# A nanobody against a high potential iron-sulfur protein domain

The target is a high potential iron-sulfur protein family domain-containing protein from Oceanospirillales.

Target sequence: MQSRRDFLKKTAIGASLIPLATVSLADDKVVSVDEPMAKNFGYILNAADAKGEEKYQAGQKCENCVLYVEGNKGCNLFQGRQVNPEGWCRAWALKPGTTL

Starting nanobody, numbered sequentially along the chain: QVQLVESGGGLVQAGGSLRLSCAASGSIDGFHLSGWYRQAPGKERELVAAILLDGWTNYADSVKGRFTISRDNAKNTVYLQMNSLKPEDTAVYYCNFIKVIVGGGGYTTYTYWGKGTPVTVSS

Predicted complex (target, then binder):
């Protein structure tokens, strides 16, 4: 059985690149920025890259979003699948009881 | 505790219209996102439309200009107006609510799905 360490290499990287540099097996527990729902909500891996987004304000990121699940990096928008804590999307809203 | 009931599906000719309703059986206070998804036989469930807490709407590219999502908070209901229907719109349509409840010094996020309403568009 092949090791599934390749899981991390398939997440966002393989979808955006010219192929063949790395062969990865799919792991659908991690949200890809290239999947339709992620594109629709403008999900990106690094919130600092959201500066062109009208809804974005400095300090917003998945880790402080109300939809973020502590402990496993999940996101309720994506059915509990893993997002990058430093990422961002248009569905972002601040966790209640916190500040930016 | 919140239950979602979809209605308004059915059989319609291509070019026709349907209006789907998703009525919540309890309060939708604190919902963050409401939306419609669809699943055709043998395919994965896909987003159709969503409306965020602040009123911002998102649509799948395949339905932009034909479908409109809206909500009526007084009736705890979210609607999908589907115009200019095409055979490729044939699917079971599911509504979805993501609700946030704040209390006790914290918060909890709940995801609710309806049972689905079938839509068939014939040519």
């Amino acid at each position: 059985m092949q090791s599934r360490r390749d899981f991390l290499k398939k997440t966002a990287i393989g979808a955006s690149l010219i192929p063949l540099a790395t062969v990865s097996l799919a792991d659908d527990k991690v949200v890809s920025v290239d999947e339709p729902m992620a594109k629709n909500f403008g999900y990106i891996l690094n919130a600092a890259d959201a500066k062109g987004e009208e809804k974005y304000q400095a300090g917003q990121k998945c880790e402080n979003c109300v939809l973020y699940v502590e402990g496993n990096k999940g996101c309720n928008l994506f059915q509990g699948r893993q997002v990058n804590p430093e990422g961002w999307c248009r569905a972002w809203a601040l966790k209640p009881g916190t500040t930016l | 505790q919140v239950q979602l009931v979809e209605s308004g599906g059915g059989l319609v000719q291509a070019g026709g219209s349907l209006r789907l309703s998703c009525a919540a059986s309890g309060s939708i206070d604190g919902f963050h996102l409401s939306g419609w998804y669809r699943q055709a036989p043998g395919k994965e469930r896909e987003l159709v439309a969503a409306i965020l807490l602040d009123g911002w709407t998102n649509y799948a590219d395949s339905v932009k200009g034909r479908f409109t999502i809206s909500r009526d908070n007084a009736k705890n209901t979210v609607y999908l107006q589907m115009n200019s229907l095409k055979p490729e719109d044939t699917a079971v349509y599911y509504c979805n609510f993501i609700k946030v409840i704040v209390g006790g010094g914290g918060y909890t996020t709940y995801t609710y799905w309806g049972k689905g309403t079938p839509v068939t568009v014939s040519s």

All structures and outcomes here are computed predictions, and none is an experimental measurement.

## The three binding loops

The first round changes the nanobody's Ile101 to Thr, at a CDR3 position with no lasting contact with the target. The swap is predicted to be neutral, so the starting design remains the parent, the best design so far and the basis for the next swap. Threonine makes no lasting contact either, which probably explains why the added polarity matters so little.

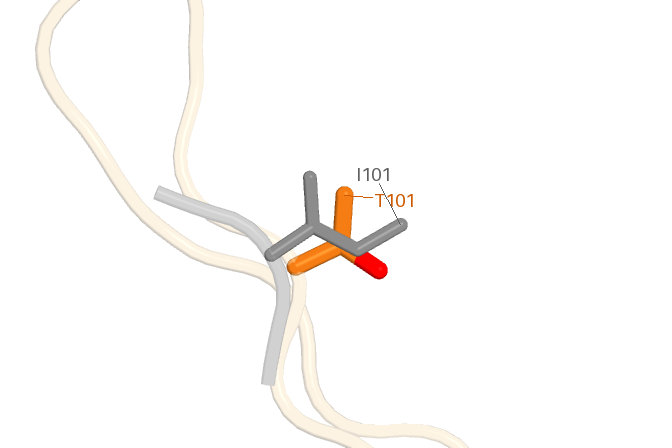
Ile101 to Thr, with the old side chain gray and the new one orange; target residues are blue in these close-ups, but none is near enough to appear here. Throughout, dashed lines are the polar contacts of just the one model drawn; the description keeps to bonds found in a majority of the models.

Round two changes His32 to Arg in CDR1. The histidine rests against the target's Leu67 and Ala93 and hydrogen-bonds to the backbone of Ala91. The variant ranks level with the parent and is set aside. Arginine keeps none of these contacts reliably, which suggests that they contribute less than the structure would imply.

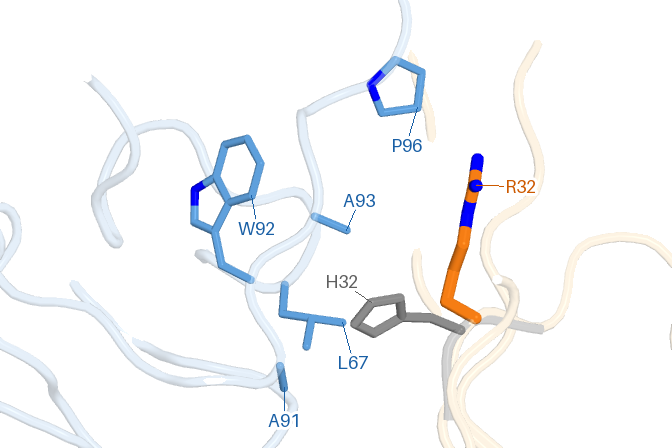
His32 to Arg, with target residues including Leu67, Ala91 and Ala93.

In CDR2, Asp54 forms a salt bridge with the target's Lys55. Changing Asp54 to Pro is predicted to weaken binding severely, and the swap is rejected. The complex can no longer be modelled with confidence, so there are no new contacts to interpret. Proline removes the negative charge and also restricts the backbone, and either effect could be responsible.

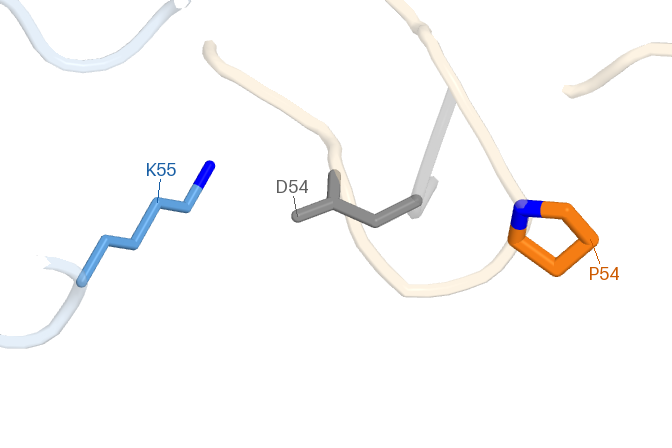
Asp54 to Pro, with the target's Lys55.

Next comes Tyr107 to His in CDR3, where the tyrosine lies against the target's Val66, Lys95 and Pro96. This is predicted to be tolerated, with no gain, and the parent stands. Histidine touches the same residues and adds a hydrogen bond to the backbone of Val66. The smaller ring seems an adequate substitute, although the extra bond brings no evident advantage.

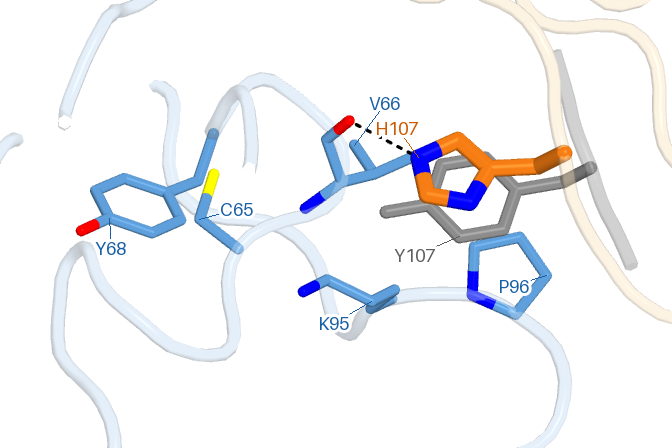
Tyr107 to His, with target residues including Val66, Lys95 and Pro96.

Round five changes Tyr59 to Gln at a CDR2 position that only grazes the target's Asn40. The variant is predicted to bind better and becomes the parent. Glutamine also only grazes Asn40, so local contacts do not explain the gain.

The differences lie further along the loop. The nanobody's Asp54 moves its salt bridge from the target's Lys55 to Arg90, its Trp56 leaves Lys55, and its Leu52 gains contact with Arg90. The benefit may come from this resettling of CDR2, a reminder that a swap can act at a distance.

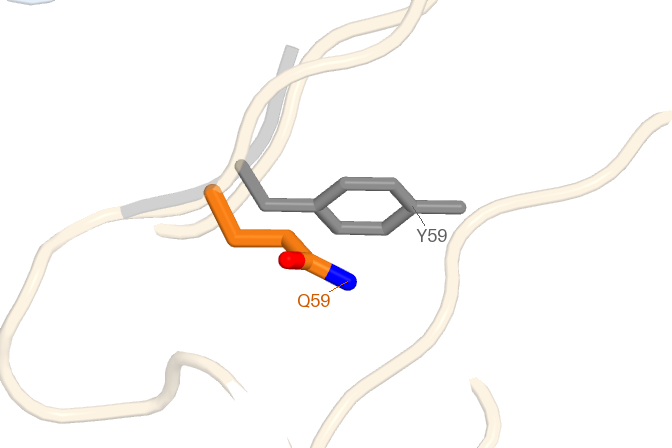
Tyr59 to Gln, with no target residue near enough to be drawn.

Round six returns to CDR1 with His32 to Phe. The histidine still touches the target's Leu67 and Ala93 and bonds to the backbone of Ala91. The predicted effect is neutral, and histidine stays. Phenylalanine cannot make the hydrogen bond, but its ring lies against all three residues. Together with the arginine result, this suggests that position 32 is fairly permissive.

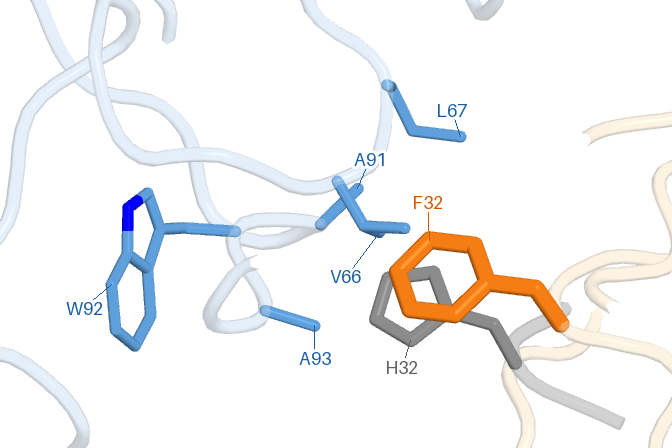
His32 to Phe, with target residues including Leu67, Ala91 and Ala93.

## Around the target's Asn76 and Phe41

In this parent, Thr109 of CDR3 touches the target's Asn76 and hydrogen-bonds to the backbone of Val66. Changing Thr109 to Val is predicted to strengthen binding, and the swap is carried forward. Valine gives up the hydrogen bond and makes nonpolar contact with Val66 while staying against Asn76. The two side chains have nearly the same shape, with a methyl group replacing a hydroxyl. A polar group must shed water to enter an interface, and here the hydrogen bond may not have repaid that cost.

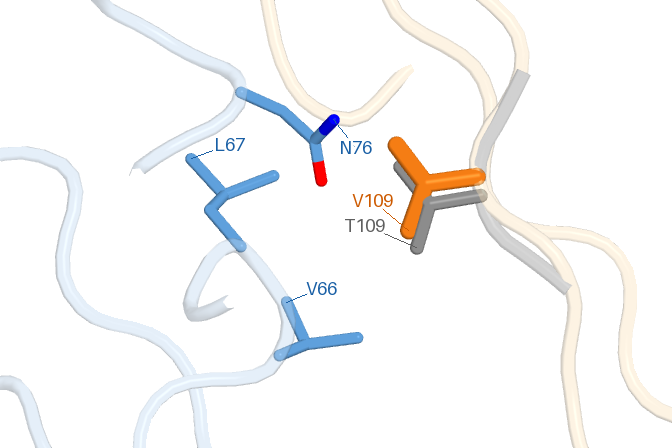
Thr109 to Val, with the target's Val66, Leu67 and Asn76.

Round eight changes Trp56 to Tyr in CDR2, where the tryptophan now lies against the target's Phe41 and Arg90. The variant ranks worse and is discarded. Tyrosine touches Lys55 and Arg90 but no longer Phe41. The nanobody's Leu52 also loses contact with Arg90, and its Asp54 loses the salt bridge to that residue. The broad indole ring probably bridges Phe41 and Arg90, steadying the loop in a way that a single ring cannot.

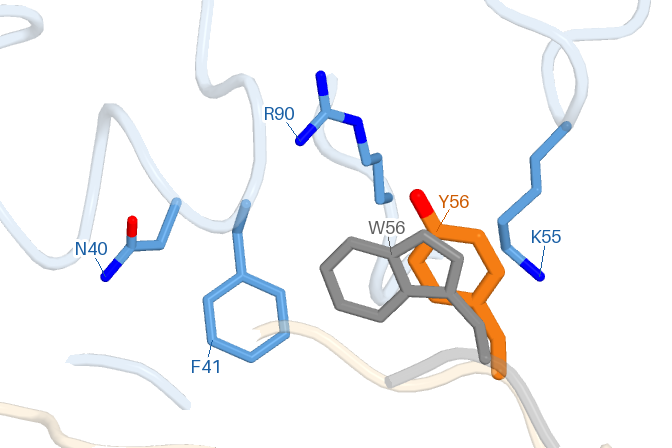
Trp56 to Tyr, with the target's Asn40, Phe41, Lys55 and Arg90.

The following swap is Val109 to Pro, replacing the CDR3 side chain that sits against the target's Val66 and Asn76. It is predicted to be highly damaging, and valine is retained. Proline touches Leu67 and Asn76 instead, and the nanobody's Ile98 gains contact with Asn76. However, its Val102 loses the target's Pro96 and its Asn58 stops packing against Asn40. Compact and nonpolar is evidently not enough: proline's constrained backbone and missing amide hydrogen may distort CDR3, with effects across the interface.

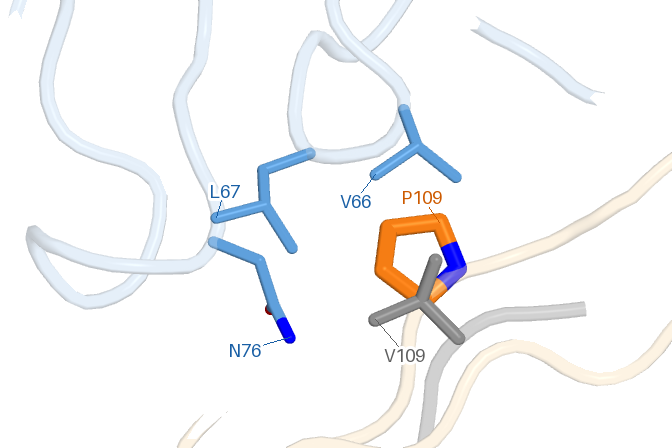
Val109 to Pro, with the target's Val66, Leu67 and Asn76.

Round ten changes Asn58 to Thr in CDR2. The asparagine touches the target's Asn40 and hydrogen-bonds to its backbone. The swap is predicted to be advantageous, giving a new parent. Threonine preserves those interactions, adds another hydrogen bond to Asn40 and reaches Phe41. The backbone of the nanobody's Gln59 now bonds to Asn40 as well. Threonine's mixed character plausibly suits this spot, offering a hydroxyl to the polar residue and a methyl group to its aromatic neighbor.

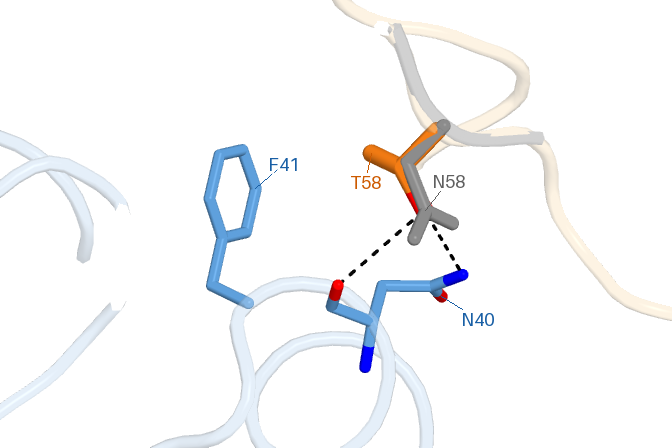
Asn58 to Thr, with the old nanobody superimposed on the new pose and the target's Asn40 and Phe41 shown.

## CDR3 and the margins of the interface

Round eleven changes Tyr107 to Leu, at the CDR3 position facing the target's Val66, Lys95 and Pro96. The variant is predicted to bind worse, so tyrosine stays. Leucine touches the same residues, but the nanobody shifts on the target. Since histidine is tolerated here, a flat ring may fit against the proline and the lysine's carbon chain better than a branched side chain does.

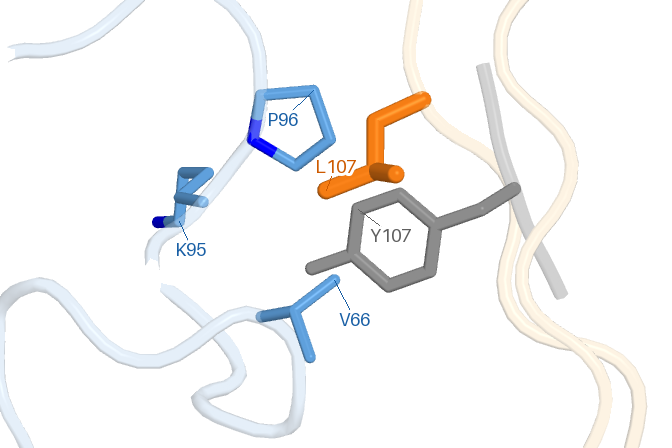
Tyr107 to Leu, with the target's Val66, Lys95 and Pro96.

Thr111, further along CDR3, has no persistent partner on the target. Changing Thr111 to Asn is predicted to be neutral and is not adopted. Asparagine forms a hydrogen bond with the target's Gln79, and the binding orientation changes somewhat. A bond at the margin may do little more than replace bonds to water.

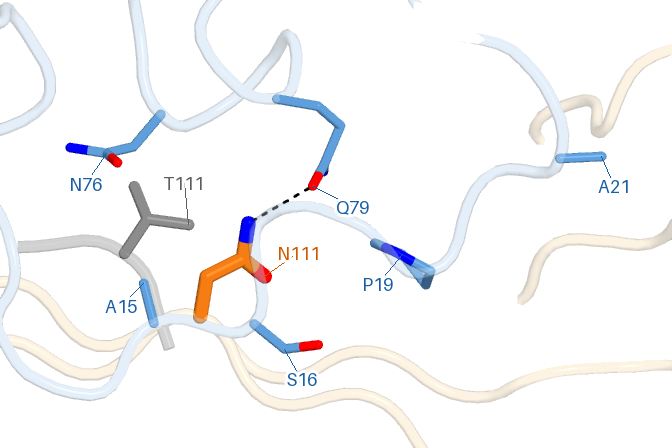
Thr111 to Asn, with target residues including Asn76 and Gln79.

Round thirteen changes Gly106 to Ser, another CDR3 position without a consistent target contact. The variant ranks about the same, and the parent is kept. The nanobody's placement shifts, but serine finds no stable partner. The loop apparently does not depend on glycine's flexibility at this position.

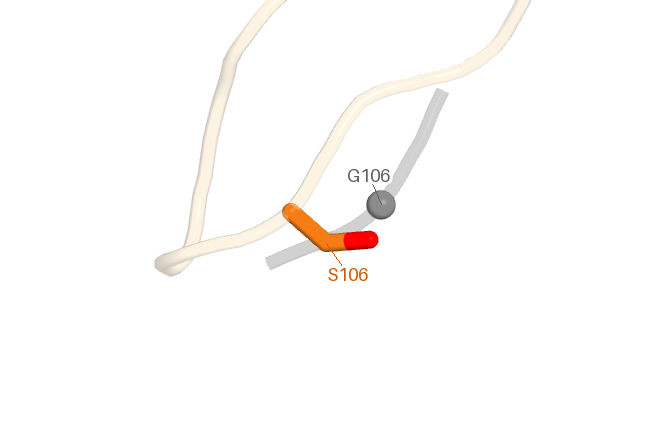
Gly106 to Ser, with no target residue near enough to be drawn.

Tyr110 of CDR3 only brushes the target's Gln2. Changing Tyr110 to Thr is predicted to be tolerated without benefit, leaving the parent unchanged. Threonine has no regular contact with the target, so the ring's glancing touch was probably worth little.

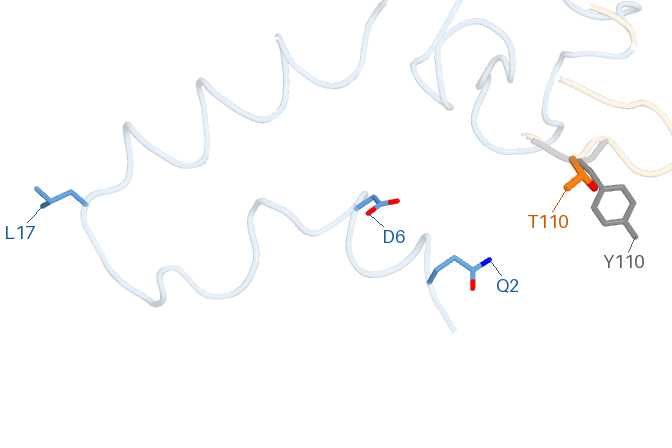
Tyr110 to Thr, with the target's Gln2, Asp6 and Leu17.

Round fifteen changes Ser34 to Lys in CDR1, where the serine does not reliably reach the target. The predicted effect is neutral, and serine stays. Lysine does not engage the target either, while the nanobody's Ala50 loses contact with the target's Phe41. That small contact seems dispensable, perhaps because other side chains still cover the ring.

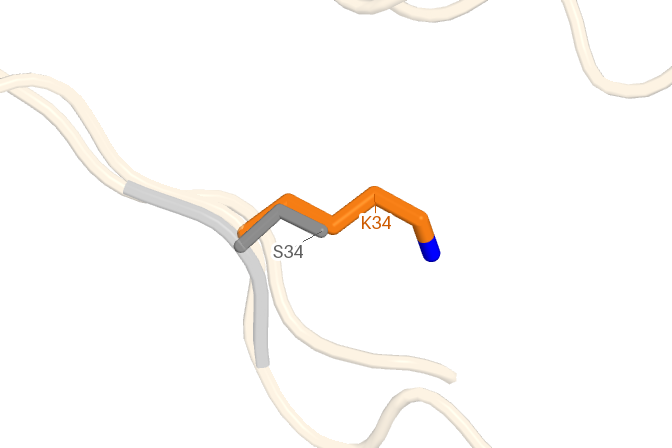
Ser34 to Lys, with no target residue near enough to be drawn.

Ile101 to Thr is then tried on the current parent, in which this CDR3 isoleucine still lacks a lasting contact. The variant again ranks level and is set aside. Threonine remains unengaged too, so the intervening swaps appear to have given the position no new role.

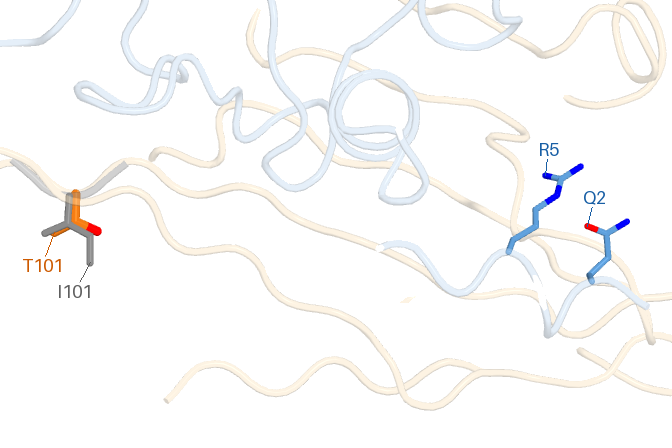
Ile101 to Thr, with the target's Gln2 and Arg5.

Round seventeen changes Ile98 to Val, shortening a CDR3 side chain that lightly touches the target's Leu67, Asn76 and Leu77. This is predicted to be neutral, and isoleucine is retained. Valine grazes only Leu67, the nanobody shifts, and its Leu33 trades the target's Phe41 for Leu77. One nonpolar contact may simply be compensating for another.

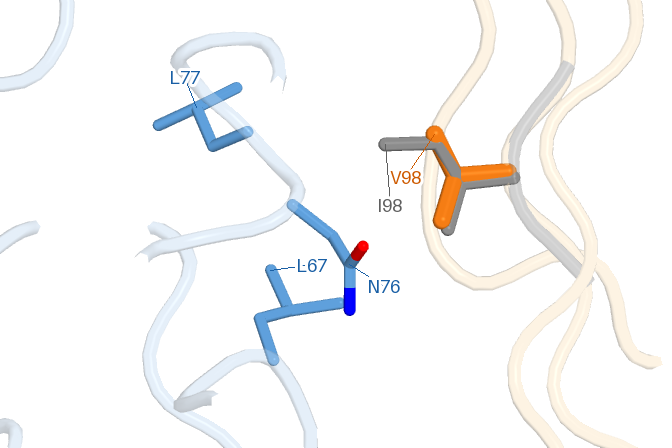
Ile98 to Val, with the target's Leu67, Asn76 and Leu77.

Round eighteen changes Val109 to Trp in CDR3. In this parent, the valine's steady contact is with the target's Asn76. The swap is predicted to be deleterious and is rejected. Tryptophan touches Val69 as well as Asn76, and the nanobody's Thr111 gains a hydrogen bond to Asn76. But the nanobody is displaced, and its framework residues Leu47 and Trp113 lose the target's Met37 and Gln79, respectively. The large ring probably fits only by pushing the partners out of their previous alignment.

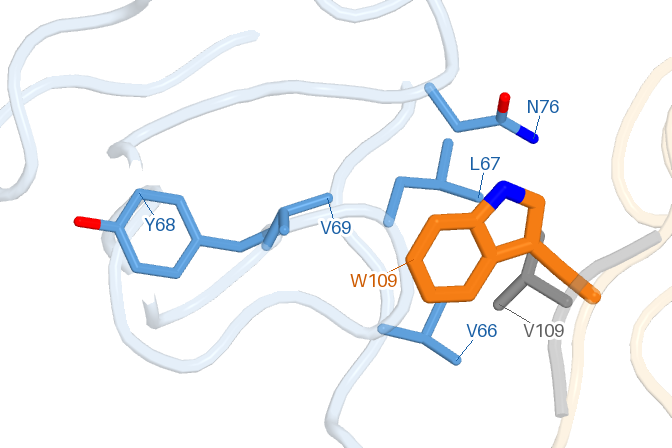
Val109 to Trp, with target residues including Val66, Val69 and Asn76.

## The interface as a whole

The best design comes from round ten and carries three swaps: Asn58 to Thr, Tyr59 to Gln and Thr109 to Val. It is predicted to bind far better than the starting nanobody, and its interface is modelled with confidence.

Its sequence: QVQLVESGGGLVQAGGSLRLSCAASGSIDGFHLSGWYRQAPGKERELVAAILLDGWTTQADSVKGRFTISRDNAKNTVYLQMNSLKPEDTAVYYCNFIKVIVGGGGYTVYTYWGKGTPVTVSS

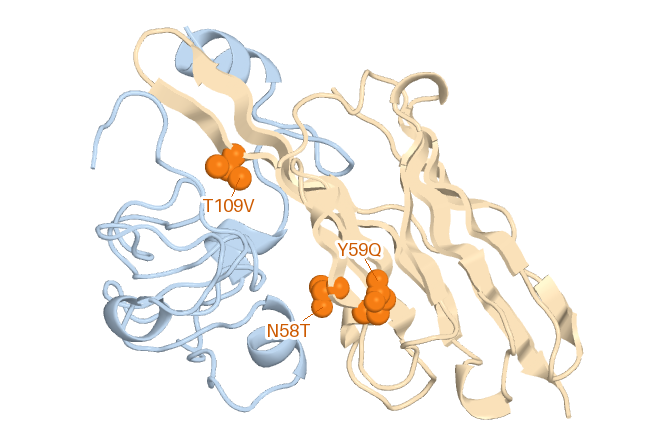
The whole final complex, with the target pale blue, the nanobody pale orange and the side chains that differ from the start as orange spheres.

On one side of the site, the predictions favor a CDR2 fitted to the target's Asn40, Phe41 and Arg90. Position 58 does well with a threonine that both hydrogen-bonds and packs, position 56 with a broad tryptophan ring, and position 59 with glutamine, whose benefit seems indirect. The nanobody's Asp54 supplies a negative charge opposite Arg90, with Leu52 alongside. Its Leu33 and Ala50 also cover the target's Phe41, and its Tyr37 and Leu47 meet Met37, though none of these four was varied.

On the other side, the predictions favor a flat ring at CDR3 position 107, against the target's Val66, Lys95 and Pro96, and a small, branched, nonpolar side chain at 109, beside Asn76. The nanobody's Val100 and Val102, also unvaried, add nonpolar contact with the target's Val66 and Pro96. Its positions 32, 34, 98, 101, 106, 110 and 111 accept the swaps tried without predicted gain.

The predictions argue against proline at nanobody positions 54 and 109, tryptophan's bulk at 109, the smaller tyrosine at 56 and leucine in place of the ring at 107. They favor side chains that suit their patch while preserving the surrounding contacts, and give little reward for an added hydrogen bond alone.